Designing a minibinder against a DUF1828 domain-containing protein

A loop tyrosine, with a lysine right beside it, marks the binding site on this DUF1828 domain-containing protein from the Terrabacteria group. Around it lie hydrophobic side chains and charges of both signs. All structures and binding outcomes here are computational estimates, and none has been measured.

Target sequence: MTIINLMQAYELDKLSKLDFTDGEILHTLQTGDVSVWQEKVPNYEFSETMALYQEGEQIFIDALHGNYSIKYVTLPGIKRLLYIRFQLEEGKDYQLLETGIQHLTCDEEVIAKLQHMLSTNWSLAKQVDGTYSIFVK

Starting binder, 92 residues: MSSLEFIRALAEGKVSLEELEEFLRRLREAREGGAGLSEAEYPEVPKAPYDEEAEDELVRLLERNGLNPAFIDDFEFIYLVKAYAVWKRRQQ

Predicted starting complex, target first:
Amino acid sequence: MTIINLMQAYELDKLSKLDFTDGEILHTLQTGDVSVWQEKVPNYEFSETMALYQEGEQIFIDALHGNYSIKYVTLPGIKRLLYIRFQLEEGKDYQLLETGIQHLTCDEEVIAKLQHMLSTNWSLAKQVDGTYSIFVK
Amino acid sequence: MSSLEFIRALAEGKVSLEELEEFLRRLREAREGGAGLSEAEYPEVPKAPYDEEAEDELVRLLERNGLNPAFIDDFEFIYLVKAYAVWKRRQQ
């Protein structure tokens, strides 16, 4: 499981919203010139995306498809992750608390992926009512 | 001094370690305000590589000053990492 930093996670999220194929993304990285992405996402340099690619092409491909964990994910980061990766919304699919998340309702496949994506300081636990909670250990 | 002004001063090497730690303690106290820096301030923050060693050090500084890094705003965390990395290199 590839471990990425929070800035890499945000850059990959922005990149995933652009209409590029994996081949186009890899080609752009191979040129070393990400200006086409920078023009589409104002103020993002994508330098951390380049750094991830330079760690290894297979590592980057895994991360591009969501196969990563975030080294220091924060509660706001979990909220963003739930929305972007899994289309789960605060107030609809879970309740946001100051210290975590409760009443998370989603497929078990999503829970399994989420378990791997959370940094080790977070606990994901099934509650008596069948929903899940996410709290700092 | 605003959080953005502080982050810029940190990156410029104008902040002592004691002043940095005091700023972190104040973030803890301002936690209820929650309306810290966001993605909108990204153009105003120093353009520095995301230094993972600096990230580890910053996490330890936050914990030492009673702030749980799990509850800091994403972009505040990112901006502090970037500014701390630049500050750290200036100290060398």

That tyrosine, the target's Tyr72, meets helices 4 and 5 of the starting binder. Binder helix 3 lies by the target's Tyr44, helix 5 also reaches the target's Leu6 and Tyr10, and the loop before helix 5 rests on the target's Leu75. Every substitution is made in the binder, and each round is compared with the baseline, the best design up to that point.

Round 1 puts aspartate in place of Lys47, in a loop, and threonine in place of Ile78, in helix 5. Predicted binding is stronger, and this becomes the baseline. Lys47 lay against the target's Glu45; the aspartate hydrogen-bonds to the target's Ser47, despite the like charge of Glu45 nearby. Threonine keeps isoleucine's contact with the target's Leu6 but lets go of Met7. Binder Glu52 also gains a salt bridge to the target's Lys71. Either substitution could be responsible.

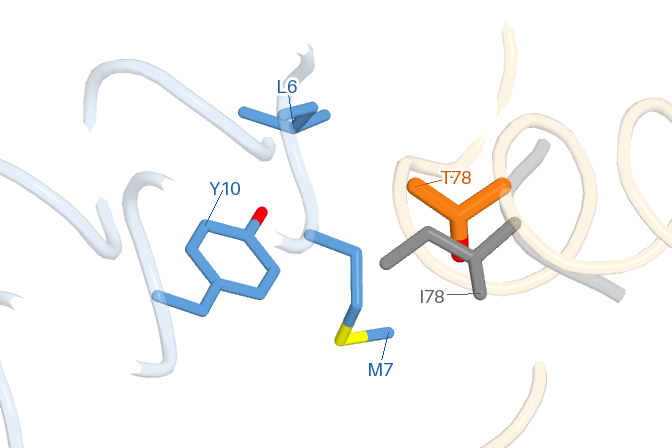
Threonine in place of Ile78 near the target's Leu6, Met7 and Tyr10, with old side chains gray, new ones orange and target residues blue. Dashes in these pictures mark polar contacts in a single prediction; the discussion ignores those that don't recur across predictions.

Round 2 places aspartate at both Glu52, in helix 4, and Phe71, in the loop before helix 5. The pair comes out far behind in the prediction, with no reliable pose. Glu52 had paired with the target's Lys71, and Phe71 had nestled against the target's Leu75, Thr99 and Val136. A shorter acid may fall short of the lysine, and a charge probably suits that largely hydrophobic patch poorly.

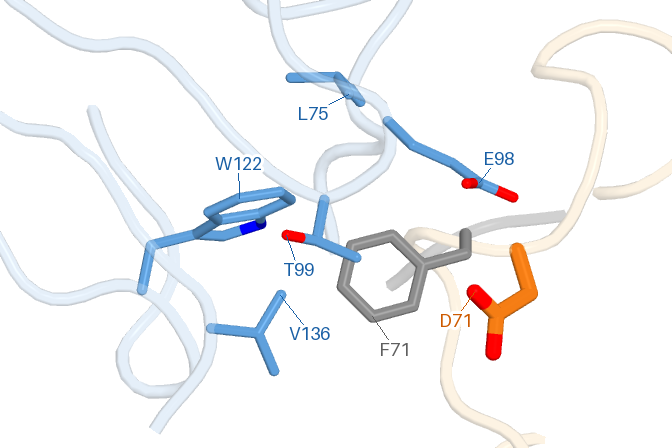
Aspartate in place of Phe71, with the target's Leu75, Thr99, Trp122 and Val136.

Tryptophan in place of Glu52 and glutamate in place of Phe75, in helix 5, make round 3, and predicted binding is much weaker. Tryptophan spreads over the target's Ile3, Ile4, Asn5 and Lys71 but cannot form the salt bridge. Glutamate pairs with the target's Arg80 and touches Met7, giving up phenylalanine's contact with Tyr10. The new contacts apparently do not repay the lost ones.

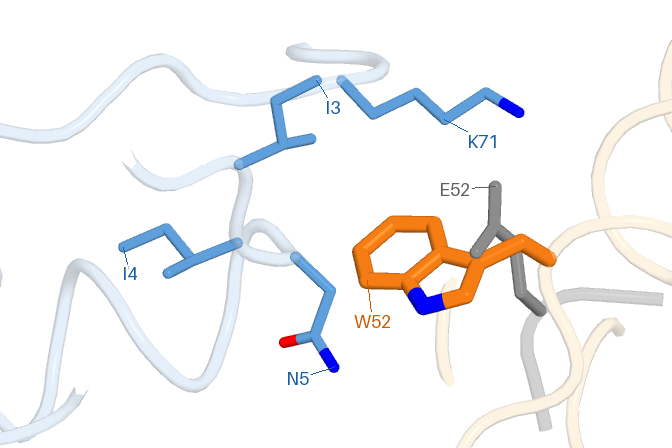
Tryptophan in place of Glu52, beside the target's Ile3, Ile4, Asn5 and Lys71.

Round 4 tries arginine in place of Glu39, in helix 3, with leucine in place of Glu55, in helix 4. This is predicted to impair binding severely. Glu39 lay against the target's Tyr44 and hydrogen-bonded to it, whereas arginine finds no lasting partner. Leucine still touches the target's Tyr72 and adds Lys71. Both substitutions remove an acid near basic target residues, which may explain the loss.

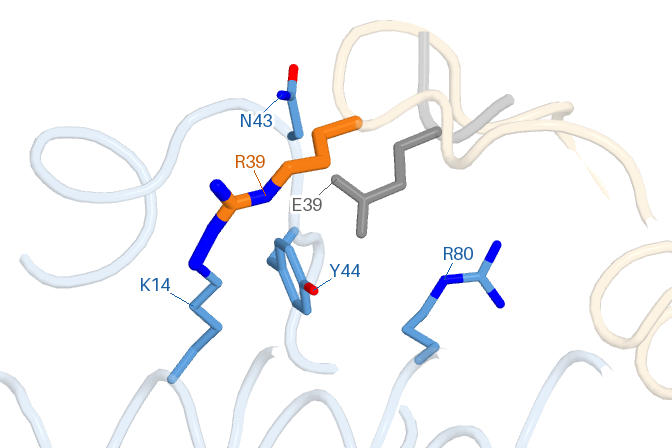
Arginine in place of Glu39, with the target's Lys14, Asn43, Tyr44 and Arg80.

With aspartate in place of Thr78, round 5 comes out behind in the prediction. The side chain trades the target's Leu6 for Met7, and binder Glu39 loses its hold on the target's Tyr44. A carboxylate is costly to strip of water, so it is probably a poor neighbor for leucine and methionine.

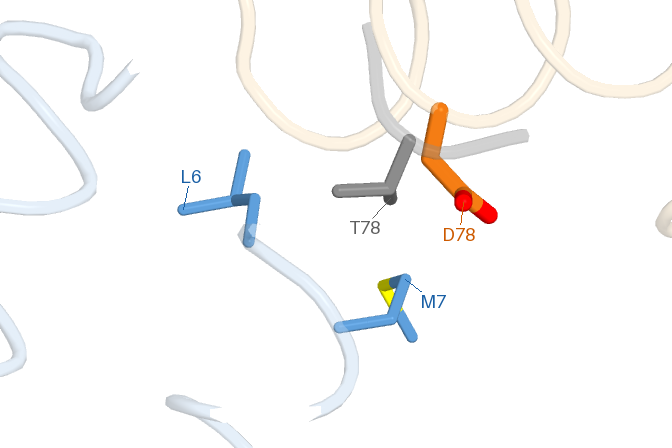
Aspartate in place of Thr78, next to the target's Leu6 and Met7.

Round 6 has glutamine in place of Glu55, and predicted binding is far weaker. Glutamate rested on the target's Tyr72; glutamine touches Lys71 instead, and binder Asp56 loses its hydrogen bond to that tyrosine. The two side chains are nearly the same shape, which suggests that the negative charge helps seat helix 4.

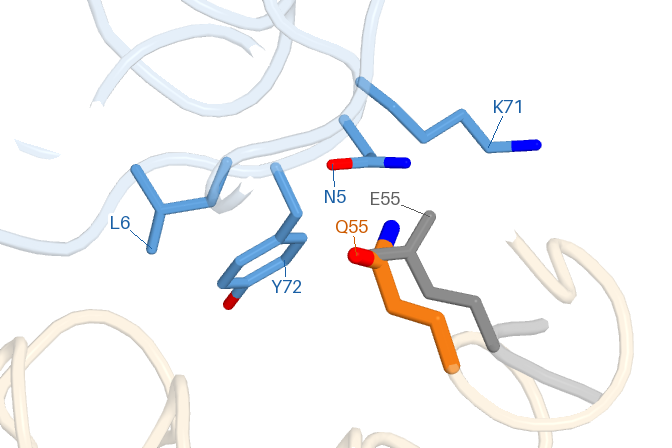
Glutamine in place of Glu55, near the target's Lys71 and Tyr72.

Round 7 introduces leucine in place of Glu76 and alanine in place of Thr78, both in helix 5. Together they are predicted to improve binding, and both enter the baseline. Position 76 has no persistent target contact before or after, while alanine touches the target's Met7 where threonine touched Leu6. Binder Lys82 gains a salt bridge to the target's Glu45. A small nonpolar residue may fit well here, and both newcomers favor helices, but their contributions cannot be separated.

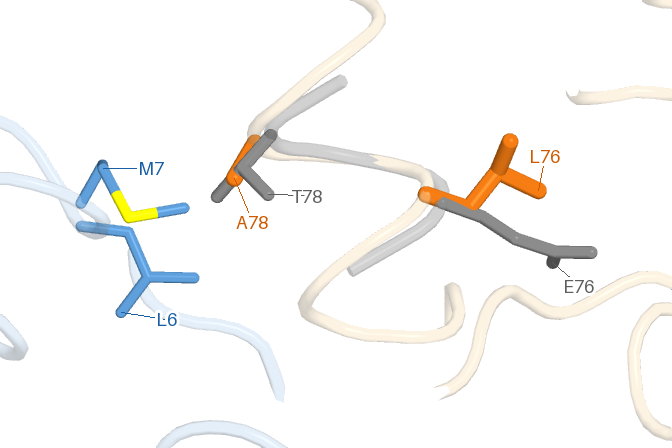
Alanine in place of Thr78 and leucine in place of Glu76, with the target's Leu6 and Met7.

Phenylalanine in place of Asp47, in round 8, leaves predicted binding about level, so aspartate stays. The hydrogen bond to the target's Ser47 and the like-charge approach to Glu45 give way to ring packing on the target's Ser47 and Ala51. This loop position seems to accept quite different chemistries.

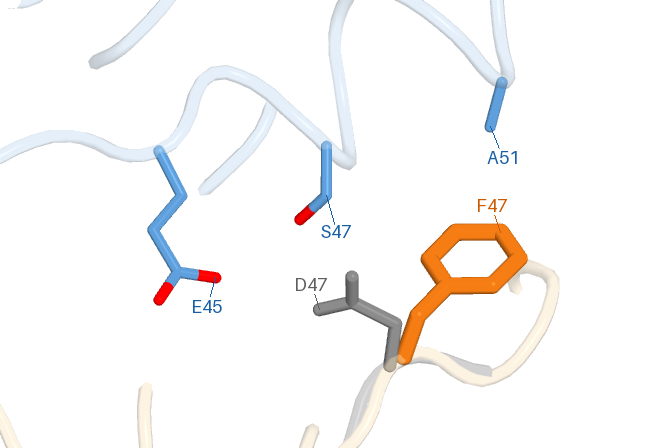
Phenylalanine in place of Asp47, by the target's Glu45, Ser47 and Ala51.

Round 9 sets alanine in place of Glu41, in helix 3. It comes out ahead in the prediction and is carried forward. Neither residue makes steady contact with the target. Elsewhere, binder Tyr42 gains the target's Met7 and binder Glu52 packs against the target's Lys71 again, while salt bridges from binder Glu39 and Lys82 lapse. The contacts offer no clear explanation, so the effect may be indirect.

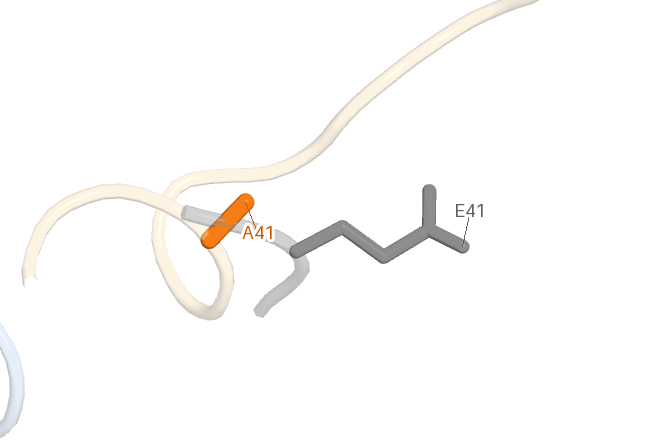
Alanine in place of Glu41, with no target residue close enough to draw.

In round 10, phenylalanine in place of Ile72, in the loop before helix 5, makes little difference to predicted binding and is not kept. Both residues hydrogen-bond to the target's Thr74 through their backbone, which is probably why the side chain matters little.

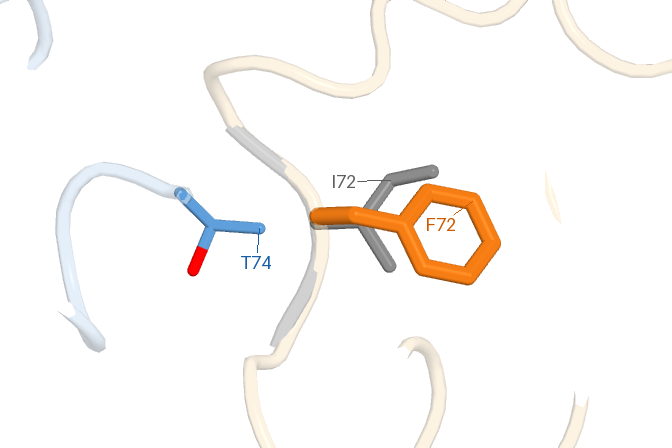
Phenylalanine in place of binder Ile72, beside the target's Thr74.

Round 11 combines leucine in place of Tyr42, in helix 3, with tyrosine in place of Phe77, in helix 5. Predicted binding is roughly unchanged, and the baseline stands. Tyr42 lay on the target's Met7 and Tyr44 and hydrogen-bonded to Glu11; leucine only grazes Met7 and Asn43. The ring at 77 stays on the target's Tyr72 and Thr74. Binder Glu39 regains a salt bridge to the target's Arg80, perhaps offsetting the losses.

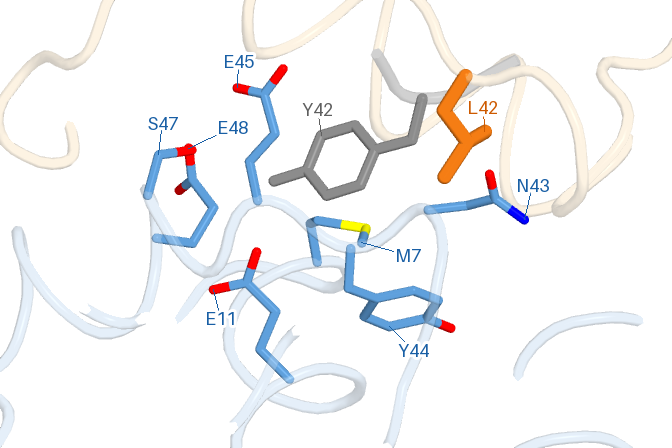
Leucine in place of Tyr42, with target residues including Met7, Glu11, Asn43 and Tyr44.

Glutamine in place of Glu39 is round 12, and it is predicted to impair binding. Glutamate formed a salt bridge with the target's Lys14 and a hydrogen bond with Tyr44. Glutamine keeps neither, although an amide can hydrogen-bond, so the charge appears to hold this side chain in position.

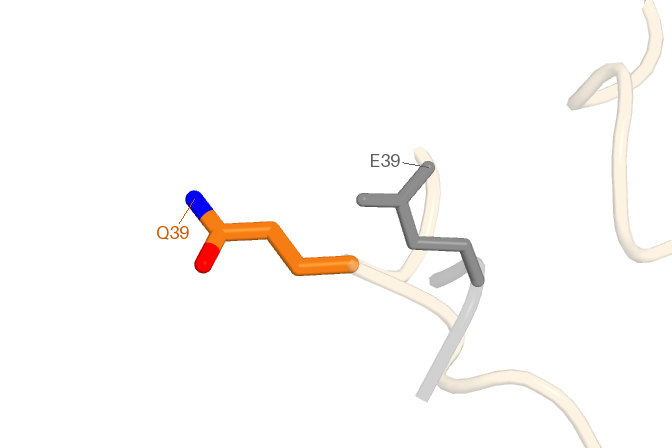
Glutamine in place of Glu39, with the old binder laid onto the new pose and no target residue near enough to draw.

Round 13 brings tyrosine in place of Glu55 and serine in place of Asp74, in helix 5. The design falls far behind in the prediction, and its pose is uncertain. Glu55 had leaned on the target's Lys71 and Tyr72. Asp74 had sat against the target's Pro76 and Gly77, hydrogen-bonding to Tyr10 and pairing with Arg80. Losing either acid could contribute.

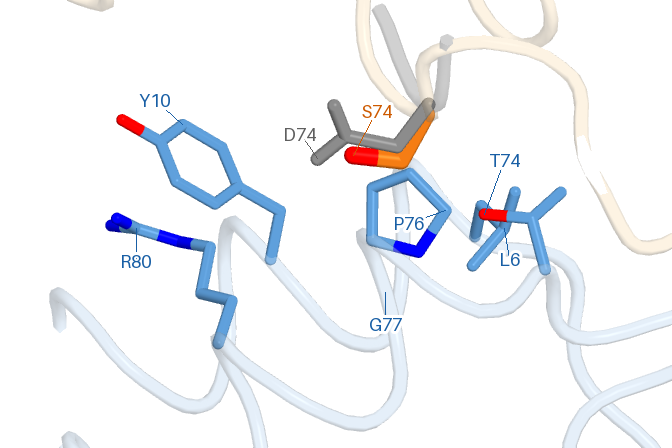
Serine in place of Asp74, among the target's Tyr10, Pro76, Gly77 and Arg80.

Round 14 tests threonine in place of Asp74 alone, and predicted binding is much weaker. Threonine hydrogen-bonds to the target's Thr74 and the backbone of Gly77, but the bond to Tyr10 and the salt bridge to Arg80 disappear. Binder Ile72 also loses its backbone bond to the target. Neutral hydrogen bonds seem a poor replacement for the carboxylate.

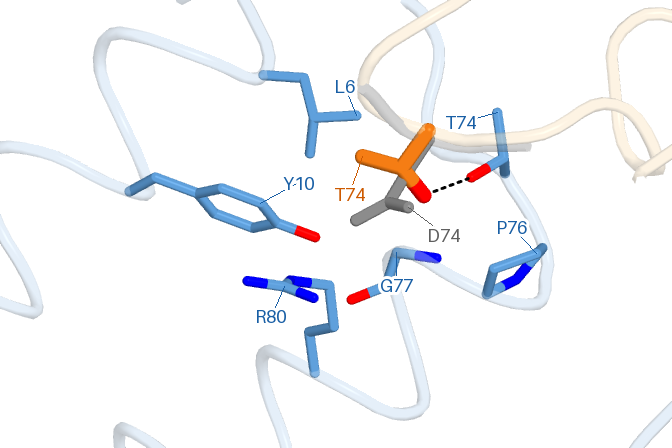
Threonine in place of Asp74, with the target's Tyr10, Thr74, Gly77 and Arg80.

Leucine in place of Glu52 and tyrosine in place of Phe71, in round 15, are predicted to impair binding greatly. Leucine touches the target's Asn5 and Lys71 without the salt bridge. Tyrosine keeps phenylalanine's packing and adds a hydrogen bond to the backbone of the target's Thr99. The missing ion pair is a plausible cause, though burying a hydroxyl may also carry a cost.

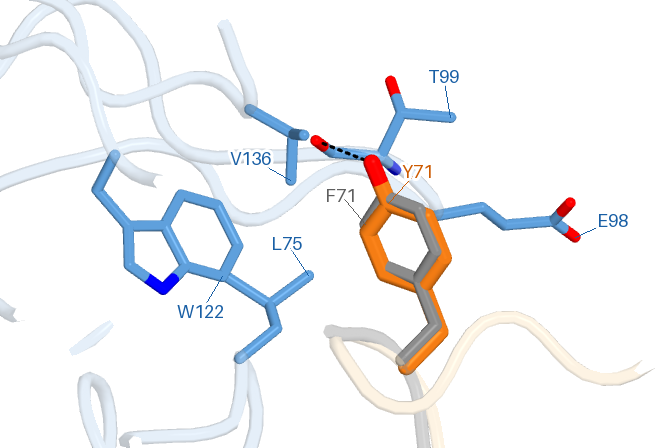
Tyrosine in place of Phe71, against the target's Leu75, Thr99 and Val136.

Round 16 puts arginine in place of Glu55 and leucine in place of its helix 4 neighbor Asp56. Predicted binding is far weaker, and no dependable pose emerges. Both acids had engaged the target's Lys71 and Tyr72, Asp56 through a salt bridge and a hydrogen bond. Leucine can make neither, and arginine probably repels the lysine.

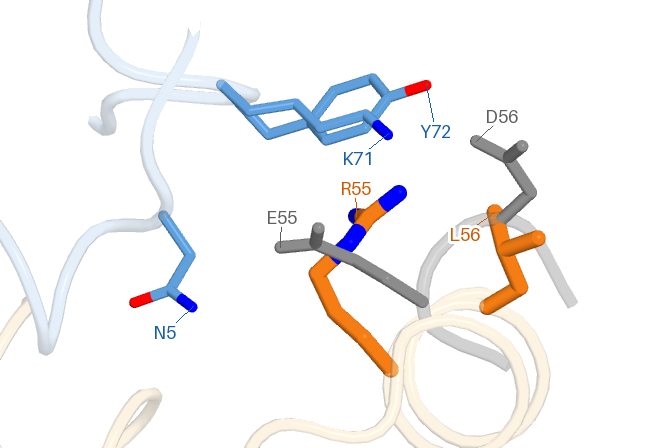
Arginine in place of Glu55 and leucine in place of Asp56, with the target's Asn5, Lys71 and Tyr72.

With glutamate in place of Asp74 and leucine in place of Phe75, round 17 comes out far behind in the prediction. The longer acid keeps the salt bridge to the target's Arg80 but loses the hydrogen bond to Tyr10. Leucine touches only Tyr10, where the ring also covered the target's Met7 and Arg80. Preserving charge and hydrophobicity is apparently not enough without the fit.

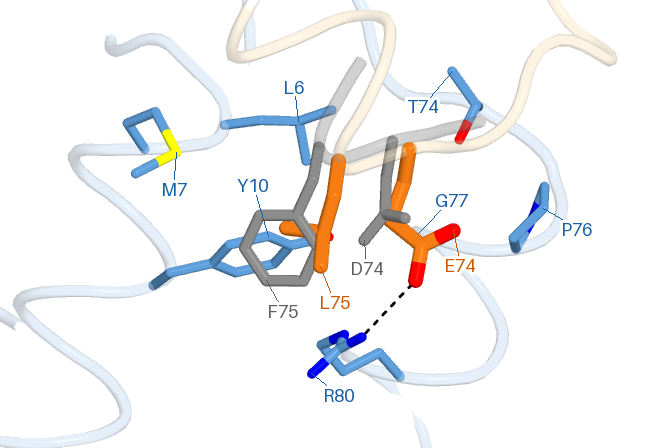
Glutamate in place of Asp74 and leucine in place of Phe75, near the target's Met7, Tyr10 and Arg80.

Round 18 uses alanine in place of Glu39 and phenylalanine in place of Tyr42, and predicted binding drops sharply. Neither new residue keeps steady contact, so their links to the target's Met7, Glu11, Lys14 and Tyr44 are gone. Helix 3 appears to lose much of its grip.

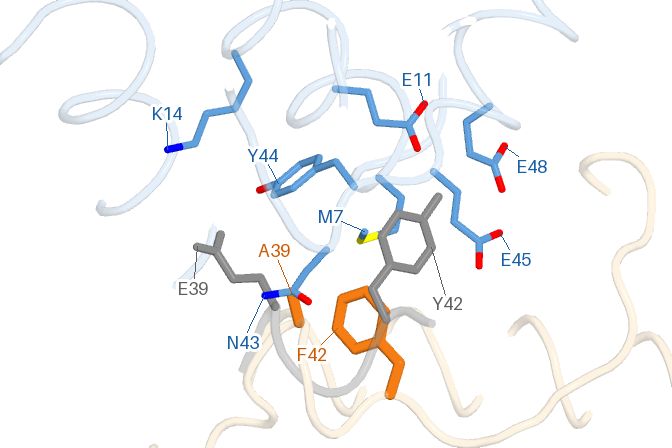
Phenylalanine in place of Tyr42 and alanine in place of Glu39, with the target's Met7, Glu11, Lys14 and Tyr44.

Serine in place of Tyr42 and threonine in place of the loop residue Tyr50 form round 19, which comes out behind in the prediction. Serine makes no lasting contact. Threonine keeps the target's Asn5 and hydrogen-bonds to Glu48 but leaves Ile4, and binder Glu39 parts from the target's Lys14. The small side chains probably cover too little surface.

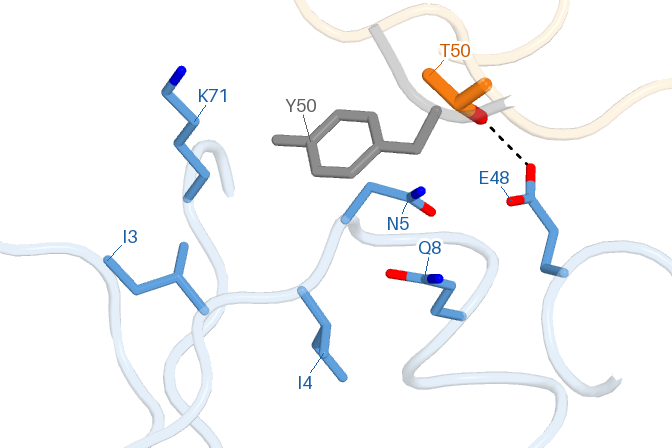
Threonine in place of Tyr50, near the target's Ile4, Asn5 and Glu48.

The best design is the baseline from round 9, with alanine in place of Glu41 and Ile78, aspartate in place of Lys47 and leucine in place of Glu76. Its predicted binding is far stronger than the starting binder's, and its interface is modelled with confidence.

Final binder: MSSLEFIRALAEGKVSLEELEEFLRRLREAREGGAGLSEAAYPEVPDAPYDEEAEDELVRLLERNGLNPAFIDDFLFAYLVKAYAVWKRRQQ

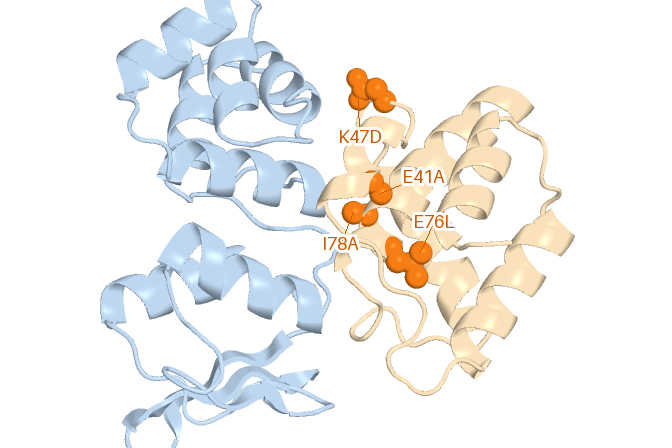
The final complex, with the target pale blue, the binder pale orange and side chains that differ from the start as orange spheres.

Against this target, the predictions chiefly favor well-placed acids: binder Glu39 at the target's Lys14 and Tyr44, binder Glu55 at the target's Lys71 and Tyr72, and binder Asp74 between the target's Tyr10 and Arg80. A single neutral substitution at any of these weakens predicted binding. Binder Glu52 and Asp56, which pair with the target's Lys71, also look worth keeping, as do binder Phe71 on the target's Leu75 and Val136 and binder Phe75 on the target's Tyr10, though these four change only alongside other substitutions.

The favored design has a small nonpolar residue at binder position 78 and alanine at 41, while positions 47 and 72 tolerate an aromatic ring. The predictions argue against neutralizing or reversing the interface acids, putting charge against the target's hydrophobic patches, and shrinking binder Tyr42 and Tyr50 together.